Target, ethylmalonyl-CoA decarboxylase: MSSVLLERDYDGIVWFTINRPEKRNAINDEVMDALQDTIRLVEENDKVKVLVITGAGDQAFCSGGDLSEFHHLHTKEEAYRMLSKMGTILYSLLTLSKPTVALLNGMAVGGGCELATACDFRYAKQGIKAGFIQGTLGITTGWGGASMLFEKLPYAYALDLLLRAERVPIEKMVEYGWVHALLTEENRKEQCRKLLSPYLAQSVPVLRSYKQYAVKKWKTDEFRTKFFAEIEQCAVLWESEEHEEAVRTFLNRK

Starting nanobody, numbered sequentially along the chain: QLQLVESGGGLVQAGGSLRLSCTASGSTYAVGWFRQGPGKEREFVAVINGNTGKLYYVDSVKGRFTISRDNAKNTLYLQMNSLKSEDTAVYYCAAVITWDGEGWDYWGKGTRVTVSS

Here is the predicted structure of the unmutated complex.
Amino acid sequence: MSSVLLERDYDGIVWFTINRPEKRNAINDEVMDALQDTIRLVEENDKVKVLVITGAGDQAFCSGGDLSEFHHLHTKEEAYRMLSKMGTILYSLLTLSKPTVALLNGMAVGGGCELATACDFRYAKQGIKAGFIQGTLGITTGWGGASMLFEKLPYAYALDLLLRAERVPIEKMVEYGWVHALLTEENRKEQCRKLLSPYLAQSVPVLRSYKQYAVKKWKTDEFRTKFFAEIEQCAVLWESEEHEEAVRTFLNRK
Amino acid sequence: QLQLVESGGGLVQAGGSLRLSCTASGSTYAVGWFRQGPGKEREFVAVINGNTGKLYYVDSVKGRFTISRDNAKNTLYLQMNSLKSEDTAVYYCAAVITWDGEGWDYWGKGTRVTVSS
């Protein structure tokens, strides 16, 4: 089975589905490469109006990086190589000139929350949880999630989600403005399509123009330097004693 | 779905040796052995961190059990020496793919080890 399902609707939606439900939709190099290619396709294709990213199954949207496939992540340099690859992809997603949606079919944690944050909108299934849990492992957001979150939420809400480092009920994410719609269990793609119908009624040049106004502030050397400095700090913490102790505790529990 | 299949259990006399195997259907971040004795809660036995190669053992098996791995075959081993009646249990292989906070999410069906006195 392919790790990614890509569907192009005649109404201008591209659906990007992470198809690794047996691994809680953790992201490997195949998914990264497919996402990078899809972002390029969406940017370049005049018939595409919206990109929707979702996960297969009902348990998880995305659980972050697939550590079983990222070999030898001991040092800062080894960690940074993996982190900056995905960070570059999420920077491209953040600055894409067309609307993007994370359709949260299930729980989003760690890097999964960073992926969802890179999208313009988050539509979520009722009853799920989400959390920027990286702090429990002695590291920080490694794909640029904090830089993006501070741009998109009020300061105190963004900081709270990062500092608490726990999964919270999705209703809190609605309250904080991270989630923009709650969907029921049935026909989630159709519910998503209905929410997008006003945008799909607009021409590509209109959508592109408004999105470009919105992302202009992030296409600066200042923001880009901050974004990748955050990623480098996660790589620093990756080799820290605090991270090592957190991993040891995780693996030794009963 | 990631699948873990244990083998190598059986009946052995105290002081004897037994080697357990666990074959995974795919790559894992961390793998290990857990056991559940009669009337007891499941307990950690031995774990290997696939990224660092670090090994962890519960104190009661240190010096007697050795965990090892053949990455080419996606196979985990537990060499059990100097077996005691207290080691009688169903032994489970378990795996972790990512740090999503839920712990050991993938489990085999177990293989029974009986140590007779």
């Amino acid at each position: 089975m392919s790790s990614v399902l890509l569907e192009r609707d005649y109404d201008g939606i591209v659906w990007f589905t992470i198809n690794r439900p047996e691994k809680r939709n953790a992201i490997n190099d195949e998914v990264m490469d497919a996402l990078q290619d899809t972002i390029r396709l969406v940017e370049e294709n005049d018939k595409v109006k919206v990109l929707v990213i979702t996960g297969a199954g009902d348990q998880a949207f995305c659980s972050g990086g697939d550590l079983s496939e990222f070999h030898h992540l001991h040092t800062k340099e080894e960690a940074y190589r993996m982190l900056s690859k995905m960070g570059t992809i999420l920077y491209s997603l953040l600055t894409l000139s067309k609307p993007t949606v994370a359709l949260l079919n299930g729980m989003a944690v760690g890097g999964g929350c960073e992926l969802a944050t890179a999208c313009d909108f988050r539509y979520a299934k009722q009853g799920i949880k989400a959390g920027f849990i990286q702090g429990t492992l002695g590291i920080t957001t490694g794909w640029g999630g904090a830089s993006m979150l501070f741009e998109k939420l009020p300061y105190a809400y963004a900081l709270d989600l990062l500092l608490r480092a726990e999964r919270v009920p999705i209703e809190k994410m609605v309250e904080y403005g991270w989630v923009h719609a709650l969907l029921t269990e049935e026909n989630r793609k159709e519910q998503c399509r209905k929410l997008l119908s006003p945008y799909l009624a607009q021409s590509v040049p209109v959508l592109r123009s408004y999105k470009q106004y919105a992302v202009k502030k992030w296409k600066t050397d200042e923001f880009r330097t901050k974004f990748f400095a955050e990623i480098e700090q996660c790589a620093v913490l990756w080799e820290s004693e605090e991270h090592e102790e957190a991993v040891r505790t995780f693996l030794n529990r009963k | 779905q990631l699948q873990l299949v244990e083998s190598g259990g059986g009946l052995v006399q105290a002081g004897g040796s037994l080697r357990l195997s666990c074959t995974a259907s795919g790559s894992t971040y961390a793998v290990g052995w857990f056991r559940q004795g009669p009337g007891k809660e499941r307990e950690f036995v031995a774990v290997i961190n696939g990224n660092t190669g670090k090994l962890y053992y519960v104190d009661s098996v240190k010096g007697r059990f050795t965990i090892s791995r053949d990455n080419a075959k996606n196979t985990l081993y537990l060499q059990m020496n100097s077996l005691k009646s207290e080691d009688t249990a169903v032994y489970y292989c378990a795996a972790v793919i990512t740090w999503d906070g839920e712990g050991w999410d993938y489990w085999g069906k177990g293989t029974r080890v009986t140590v007779s006195s």

Every structure and outcome here is a prediction from a modeled interface, and none was measured.

Step 1 applied p.Ser27Thr/p.Asp100Tyr/p.Gly103Asp to the starting binder. Ser27 had rested on target Ser68, Asp100 had formed a salt bridge with target Arg24, and Gly103 had grazed target Phe250 and Arg253. The variant was favored by the calculation and became the incumbent, the design on which further swaps were made. Thr27 hydrogen-bonded to target Ser68, while Tyr100 lay against target Arg24, Ala60, Ser63 and Met107 and bonded to the backbone of target Gln59. This broader contact may have outweighed the salt bridges to target Arg24 lost at binder positions 100 and 105, though no swap was isolated.

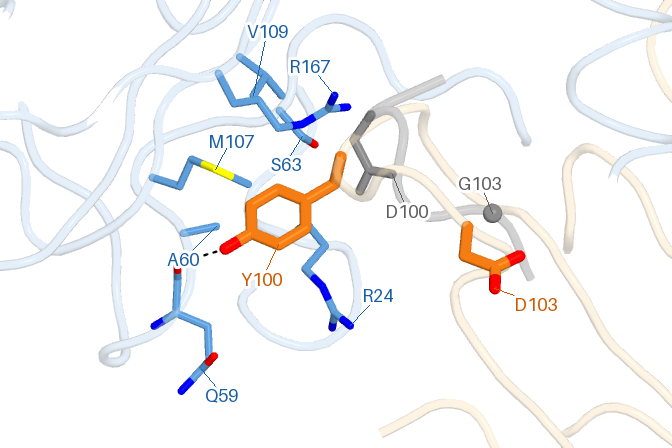
Binder swaps p.Asp100Tyr/p.Gly103Asp with target Arg24, Gln59, Ser63 and Met107, showing old side chains in gray, new ones in orange and target residues in blue. Throughout, dashed lines are the polar contacts of just the one model drawn; the text follows the consensus of the predictions, so the two can differ.

Step 2 made p.Glu102Tyr, replacing a binder glutamate that had been salt-bridged to target Arg167. The calculation strongly disfavored it, and the incumbent stayed. The variant could not be placed reliably on the target. Loss of the charge pair and the bulk of the ring were both plausible causes.

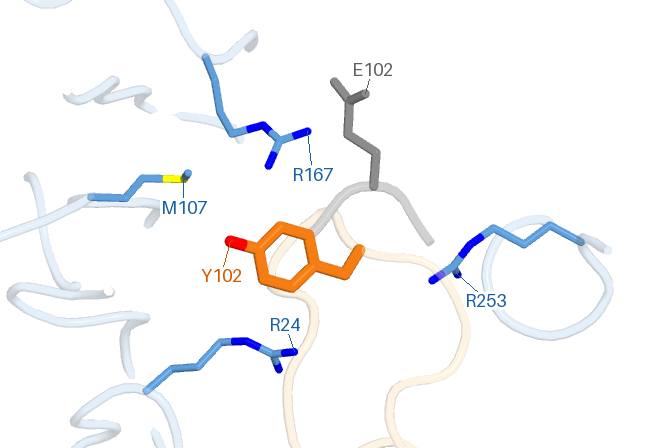
Binder swap p.Glu102Tyr with target Arg24, Met107, Arg167 and Arg253.

In step 3, p.Val96Ala shortened a binder side chain that had sat against target Phe250. It was strongly disfavored and was dropped. No dependable binding arrangement emerged, which suggested that valine's two methyl groups supplied nonpolar contact with the ring that alanine could not.

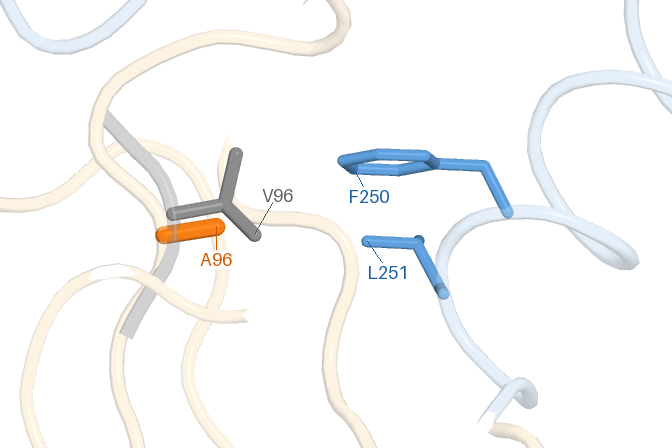
Binder swap p.Val96Ala beside target Phe250 and Leu251.

Step 4 combined p.Thr27Ser/p.Trp99Leu/p.Tyr100Asp. Binder Thr27 had bonded to target Ser68, Trp99 had contacted target Leu67, Leu137, His243 and Phe250, and Tyr100 had covered the patch around target Arg24 and Met107. The calculation was about indifferent, so the incumbent was retained. Leu99 met target Leu67, Leu137, Val247 and Phe250, and binder Asp100 and Asp105 both paired with target Arg24. Leucine seemed able to serve this hydrophobic site, although gains and losses among the swaps could have canceled.

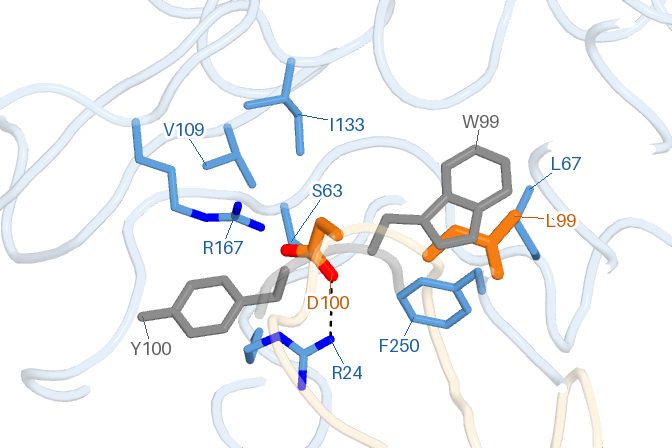
Binder swaps p.Trp99Leu/p.Tyr100Asp with target Arg24, Leu67, Val109, Arg167 and Phe250.

Step 5 tried p.Tyr100Glu alone, removing the binder ring from target Arg24, Ala60, Ser63 and Met107. This swap was disfavored by the calculation and was not kept. Glu100 formed a salt bridge with target Arg24 and touched target Ser63 and Val109, but binder Trp99 lost its backbone hydrogen bond to target Arg167. The new charge pair apparently did not repay the lost packing or the cost of partly burying a carboxylate.

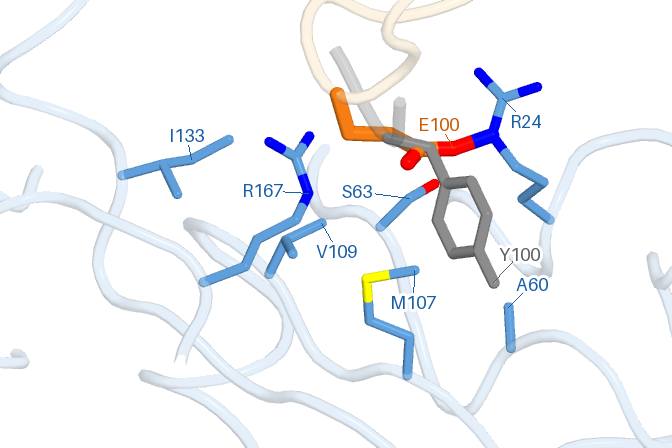
Binder swap p.Tyr100Glu among target Arg24, Ala60, Ser63, Met107 and Val109.

Step 6 introduced p.Thr27Ser/p.Ala30Leu/p.Trp99Leu/p.Asp103Gly. Binder Thr27 had bonded to target Ser68, Ala30 had touched target Leu251, Trp99 had filled the site by target Leu137 and Phe250, and Asp103 had only brushed that phenylalanine. Favored by the calculation, this variant became the incumbent. Leu30 reached target Val247 and Phe250, and Leu99 held on to target Leu137 and Phe250. Elsewhere, binder Phe44 settled on target Leu251 and binder Glu41 gained a salt bridge to target Lys254. Better nonpolar coverage of the helix carrying target Phe250 was a likely reason, but the credit belonged to the set.

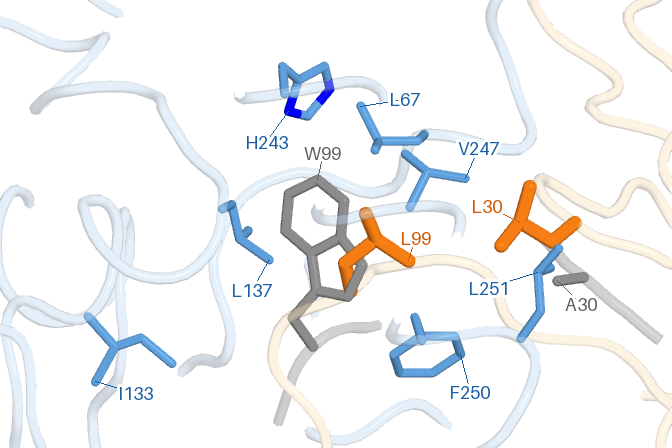
Binder swaps p.Ala30Leu/p.Trp99Leu with target Leu67, Leu137, Val247, Phe250 and Leu251.

Step 7 was p.Asn51Phe. Binder Asn51 had leaned on target Leu73, with main-chain hydrogen bonds to target His72 and Leu73. The swap was strongly disfavored and was discarded. Phe51 kept those bonds and contacted target Leu67, Phe70, Leu73, Met82 and Trp238, so the contacts did not explain the result. The ring may have crowded the target loop.

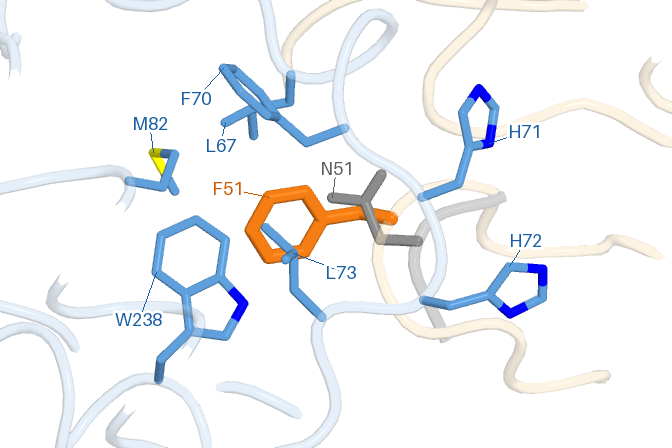
Binder swap p.Asn51Phe with target Leu67, Phe70, Leu73, Met82 and Trp238.

Step 8 made p.Glu102Trp at a binder residue that, in this incumbent, only skimmed target Arg253. The calculation disfavored the change, and glutamate stayed. Trp102 lay on target Arg24 and Met107, while hydrogen bonds were lost between binder Tyr100 and target Arg167 and between binder Trp104 and target Arg253. Together with step 2, this suggested that a large ring here disturbed the seating of the surrounding binder loop.

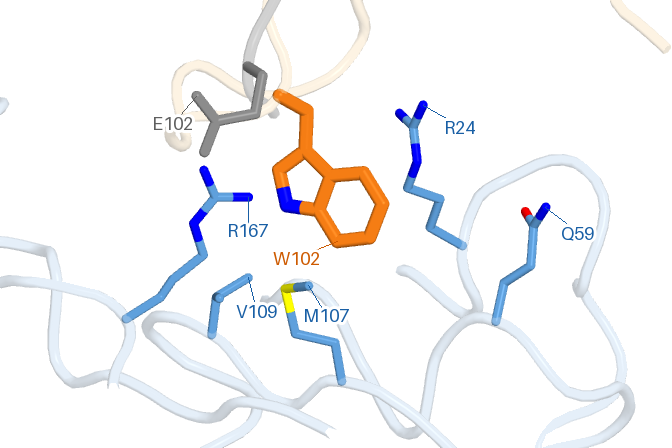
Binder swap p.Glu102Trp near target Arg24, Gln59, Met107 and Arg167.

In step 9, p.Tyr56Glu replaced a binder tyrosine that had hydrogen-bonded to target Glu244 and lain along target Val247, Arg248 and Leu251. It was strongly disfavored by the calculation, leaving the incumbent in place. Modeling gave no trustworthy complex. The swap probably stripped aromatic packing from the helix and put a negative charge near target Glu244.

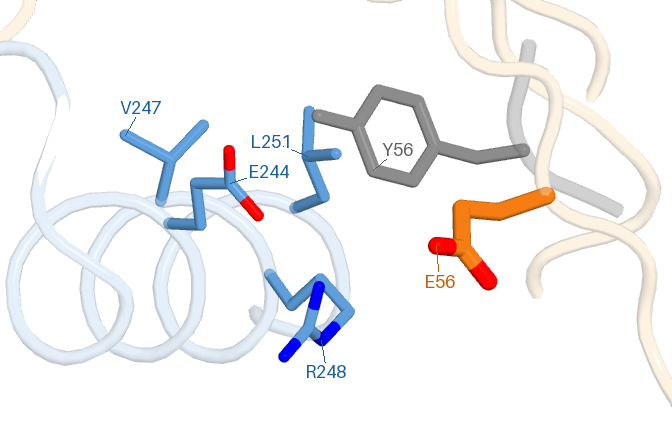
Binder swap p.Tyr56Glu facing target Glu244, Val247, Arg248 and Leu251.

Step 10 grouped p.Leu30Tyr/p.Ile97Met/p.Tyr100Phe. Binder Leu30 had touched target Val247 and Phe250, and Ile97 had sat against target Lys23, Asp66 and Ser68, with a main-chain bond to target Leu67. Tyr100 had by then shifted onto target Val109, Gly110, Ile133 and Leu137. The calculation strongly disfavored the group, which was set aside. Tyr30 retained only target Val247, Met97 made glancing contacts without the main-chain bond, and Phe100 met target Ile133, Gln134 and Leu137. Loosening at binder position 97 may have mattered, but its effect could not be separated.

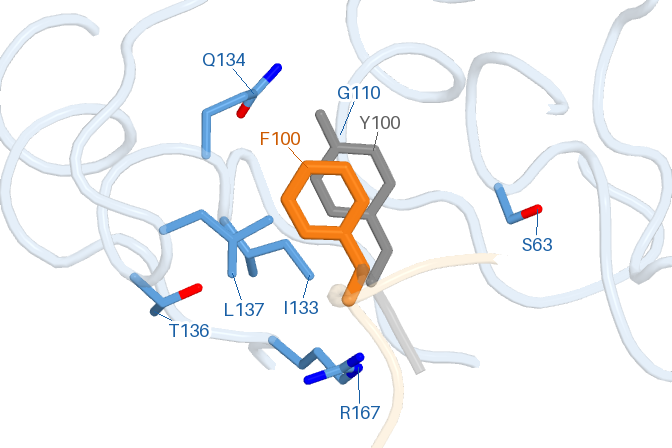
Binder swap p.Tyr100Phe with target Gly110, Ile133, Gln134, Leu137 and Arg167.

Step 11 tried p.Gly103Lys, where the binder glycine had made only faint contact with target Phe250, Arg253 and Lys254. It was neither clearly favored nor disfavored, and the incumbent stood. Lys103 stayed just as marginal to those residues, probably because its side chain could remain in solvent.

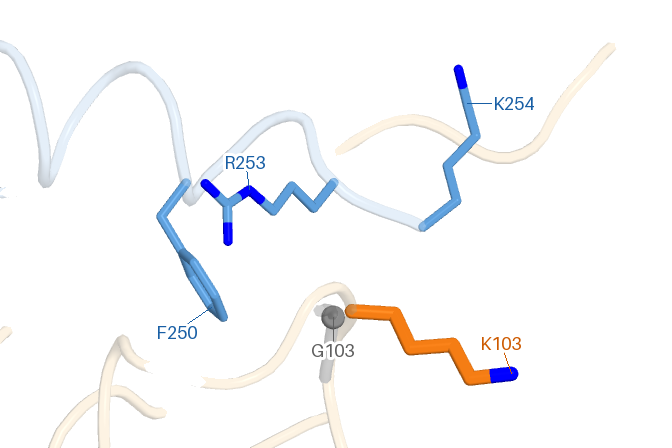
Binder swap p.Gly103Lys beside target Phe250, Arg253 and Lys254.

Step 12 applied p.Thr28Gln/p.Tyr100Asn/p.Asp105Tyr. Binder Thr28 had grazed target Ser68, Tyr100 had rested on target Val109, Gly110, Ile133 and Leu137, and Asp105 had formed a salt bridge with target Arg24. Strongly disfavored by the calculation, the combination went no further. It had no reliable placement on the target. Losing the salt bridge was one possible cause, but this step alone could not assign blame.

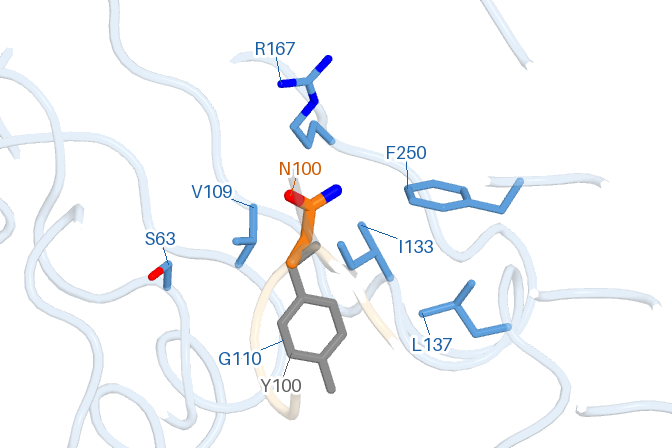
Binder swap p.Tyr100Asn with target Ser63, Val109, Ile133, Leu137 and Arg167.

Step 13 brought in p.Thr28Leu/p.Thr52Val/p.Gly103Leu. Binder Thr52 had contacted target His74 through packing and a backbone hydrogen bond, whereas Thr28 and Gly103 had scarcely reached the target. The calculation strongly disfavored this set, and the incumbent was unchanged. The model did not settle on a credible complex, so no contacts explained the result. Removing the hydroxyl of binder Thr52 or exposing greasy side chains at the rim might have contributed.

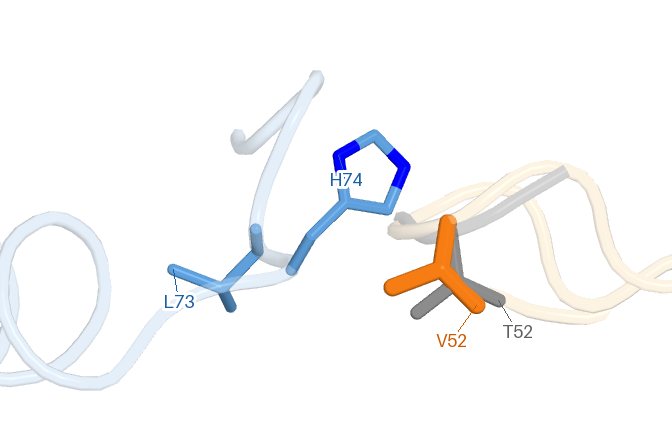
Binder swap p.Thr52Val near target Leu73 and His74, with the variant laid onto the incumbent's pose.

Step 14 made p.Thr52Asn/p.Thr98Asn/p.Leu99Ile/p.Trp104Tyr. Binder Thr52 had held target His74, Thr98 had hovered near target Arg24, Ser63 and Gly65, and Leu99 had touched target Leu137 and Phe250. Trp104 had covered target Phe250, Leu251 and Arg253 and bonded to the target backbone there. The variant was disfavored and was not carried forward. Asn98 gained hydrogen bonds to target Arg24, Ser63 and Gly65, and Ile99 added target Val247. However, Asn52 lacked the backbone bond, and Tyr104 kept only its packing on target Phe250 and Leu251. These losses seemingly outweighed the gains.

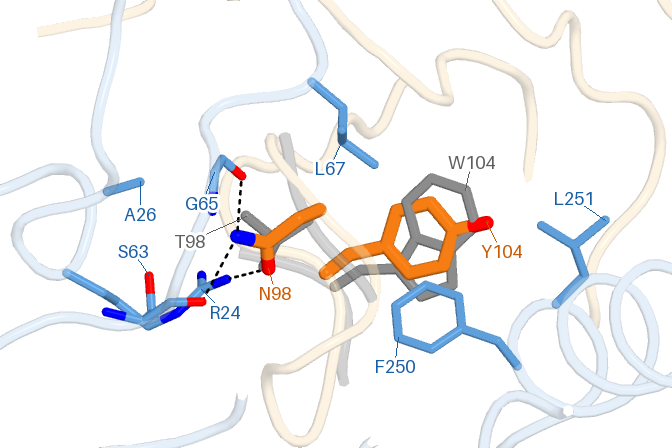
Binder swaps p.Thr98Asn/p.Trp104Tyr with target Arg24, Ser63, Gly65, Phe250 and Leu251.

Step 15 tested p.Tyr100Asn by itself. Binder Tyr100 had lain on target Val109, Gly110, Ile133 and Leu137, with a backbone hydrogen bond to target Arg167. The swap was strongly favored by the calculation and gave the new incumbent. Asn100 kept that bond and the contact with target Ile133, and added a hydrogen bond to the backbone of target Ser63. Binder Leu30 lost touch with target Phe250, and binder Asn51 lost its bond to target His72. A compact, neutral amide probably satisfied the target backbone without the bulk of a ring or the burden of a charge. The result also implied that step 12 had suffered from its other swaps or from their combination with this one.

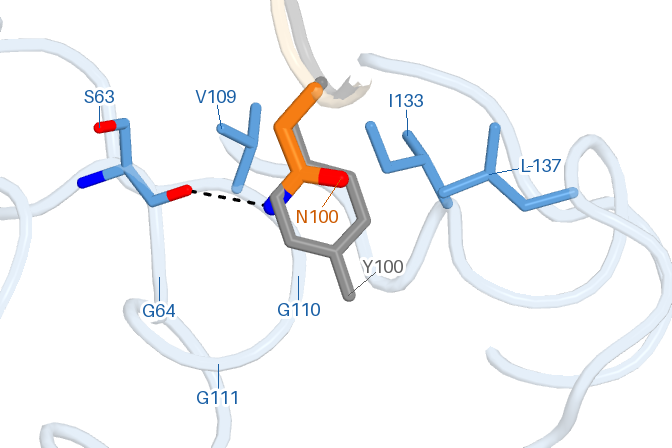
Binder swap p.Tyr100Asn among target Ser63, Gly64, Val109, Gly110 and Ile133.

The best design overall came from step 15. It differed from the start by p.Ala30Leu/p.Trp99Leu/p.Asp100Asn, was strongly favored over it by the calculation, and had a confidently modeled interface.

Final nanobody: QLQLVESGGGLVQAGGSLRLSCTASGSTYLVGWFRQGPGKEREFVAVINGNTGKLYYVDSVKGRFTISRDNAKNTLYLQMNSLKSEDTAVYYCAAVITLNGEGWDYWGKGTRVTVSS

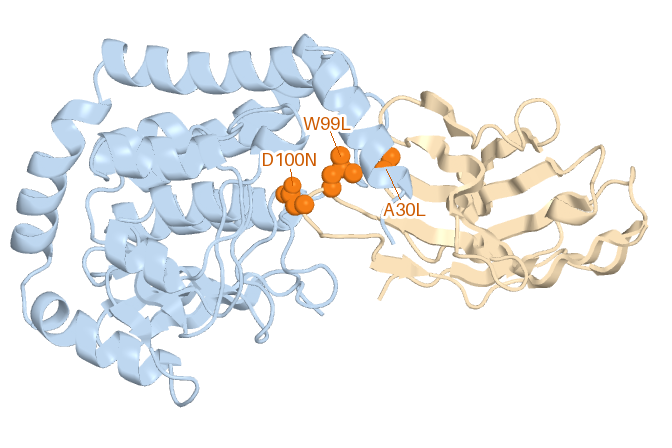
The whole final complex, with the target in pale blue, the binder in pale orange and side chains that differ from the start as orange spheres.

The predictions favored a binder that covered the target helix at Val247, Phe250 and Leu251 with nonpolar side chains. Binder Val96 and Tyr56 had the clearest support, since a single swap at either was strongly disfavored. Leucines at binder positions 30 and 99 and tryptophan at 104 completed that surface, though they were tested only in groups. Against the target loops, the preference was for a small, neutral hydrogen-bonding residue at binder position 100, with asparagine reaching target Ser63, and for asparagine over phenylalanine at position 51. The best design also kept binder Ile97 and Thr52 against the loop running from target Asp66 to His74, and paired binder Glu102, Asp105 and Lys54 with target Arg167, Arg24 and Glu244, respectively.

The predictions argued against aromatic rings at binder positions 51 and 102, glutamate at 56 or 100, and alanine at 96, while position 103 accepted lysine with little effect. Extra contacts or a new salt bridge did not by themselves improve predicted binding, so a swap was best judged along with the backbone hydrogen bonds and packing that it displaced.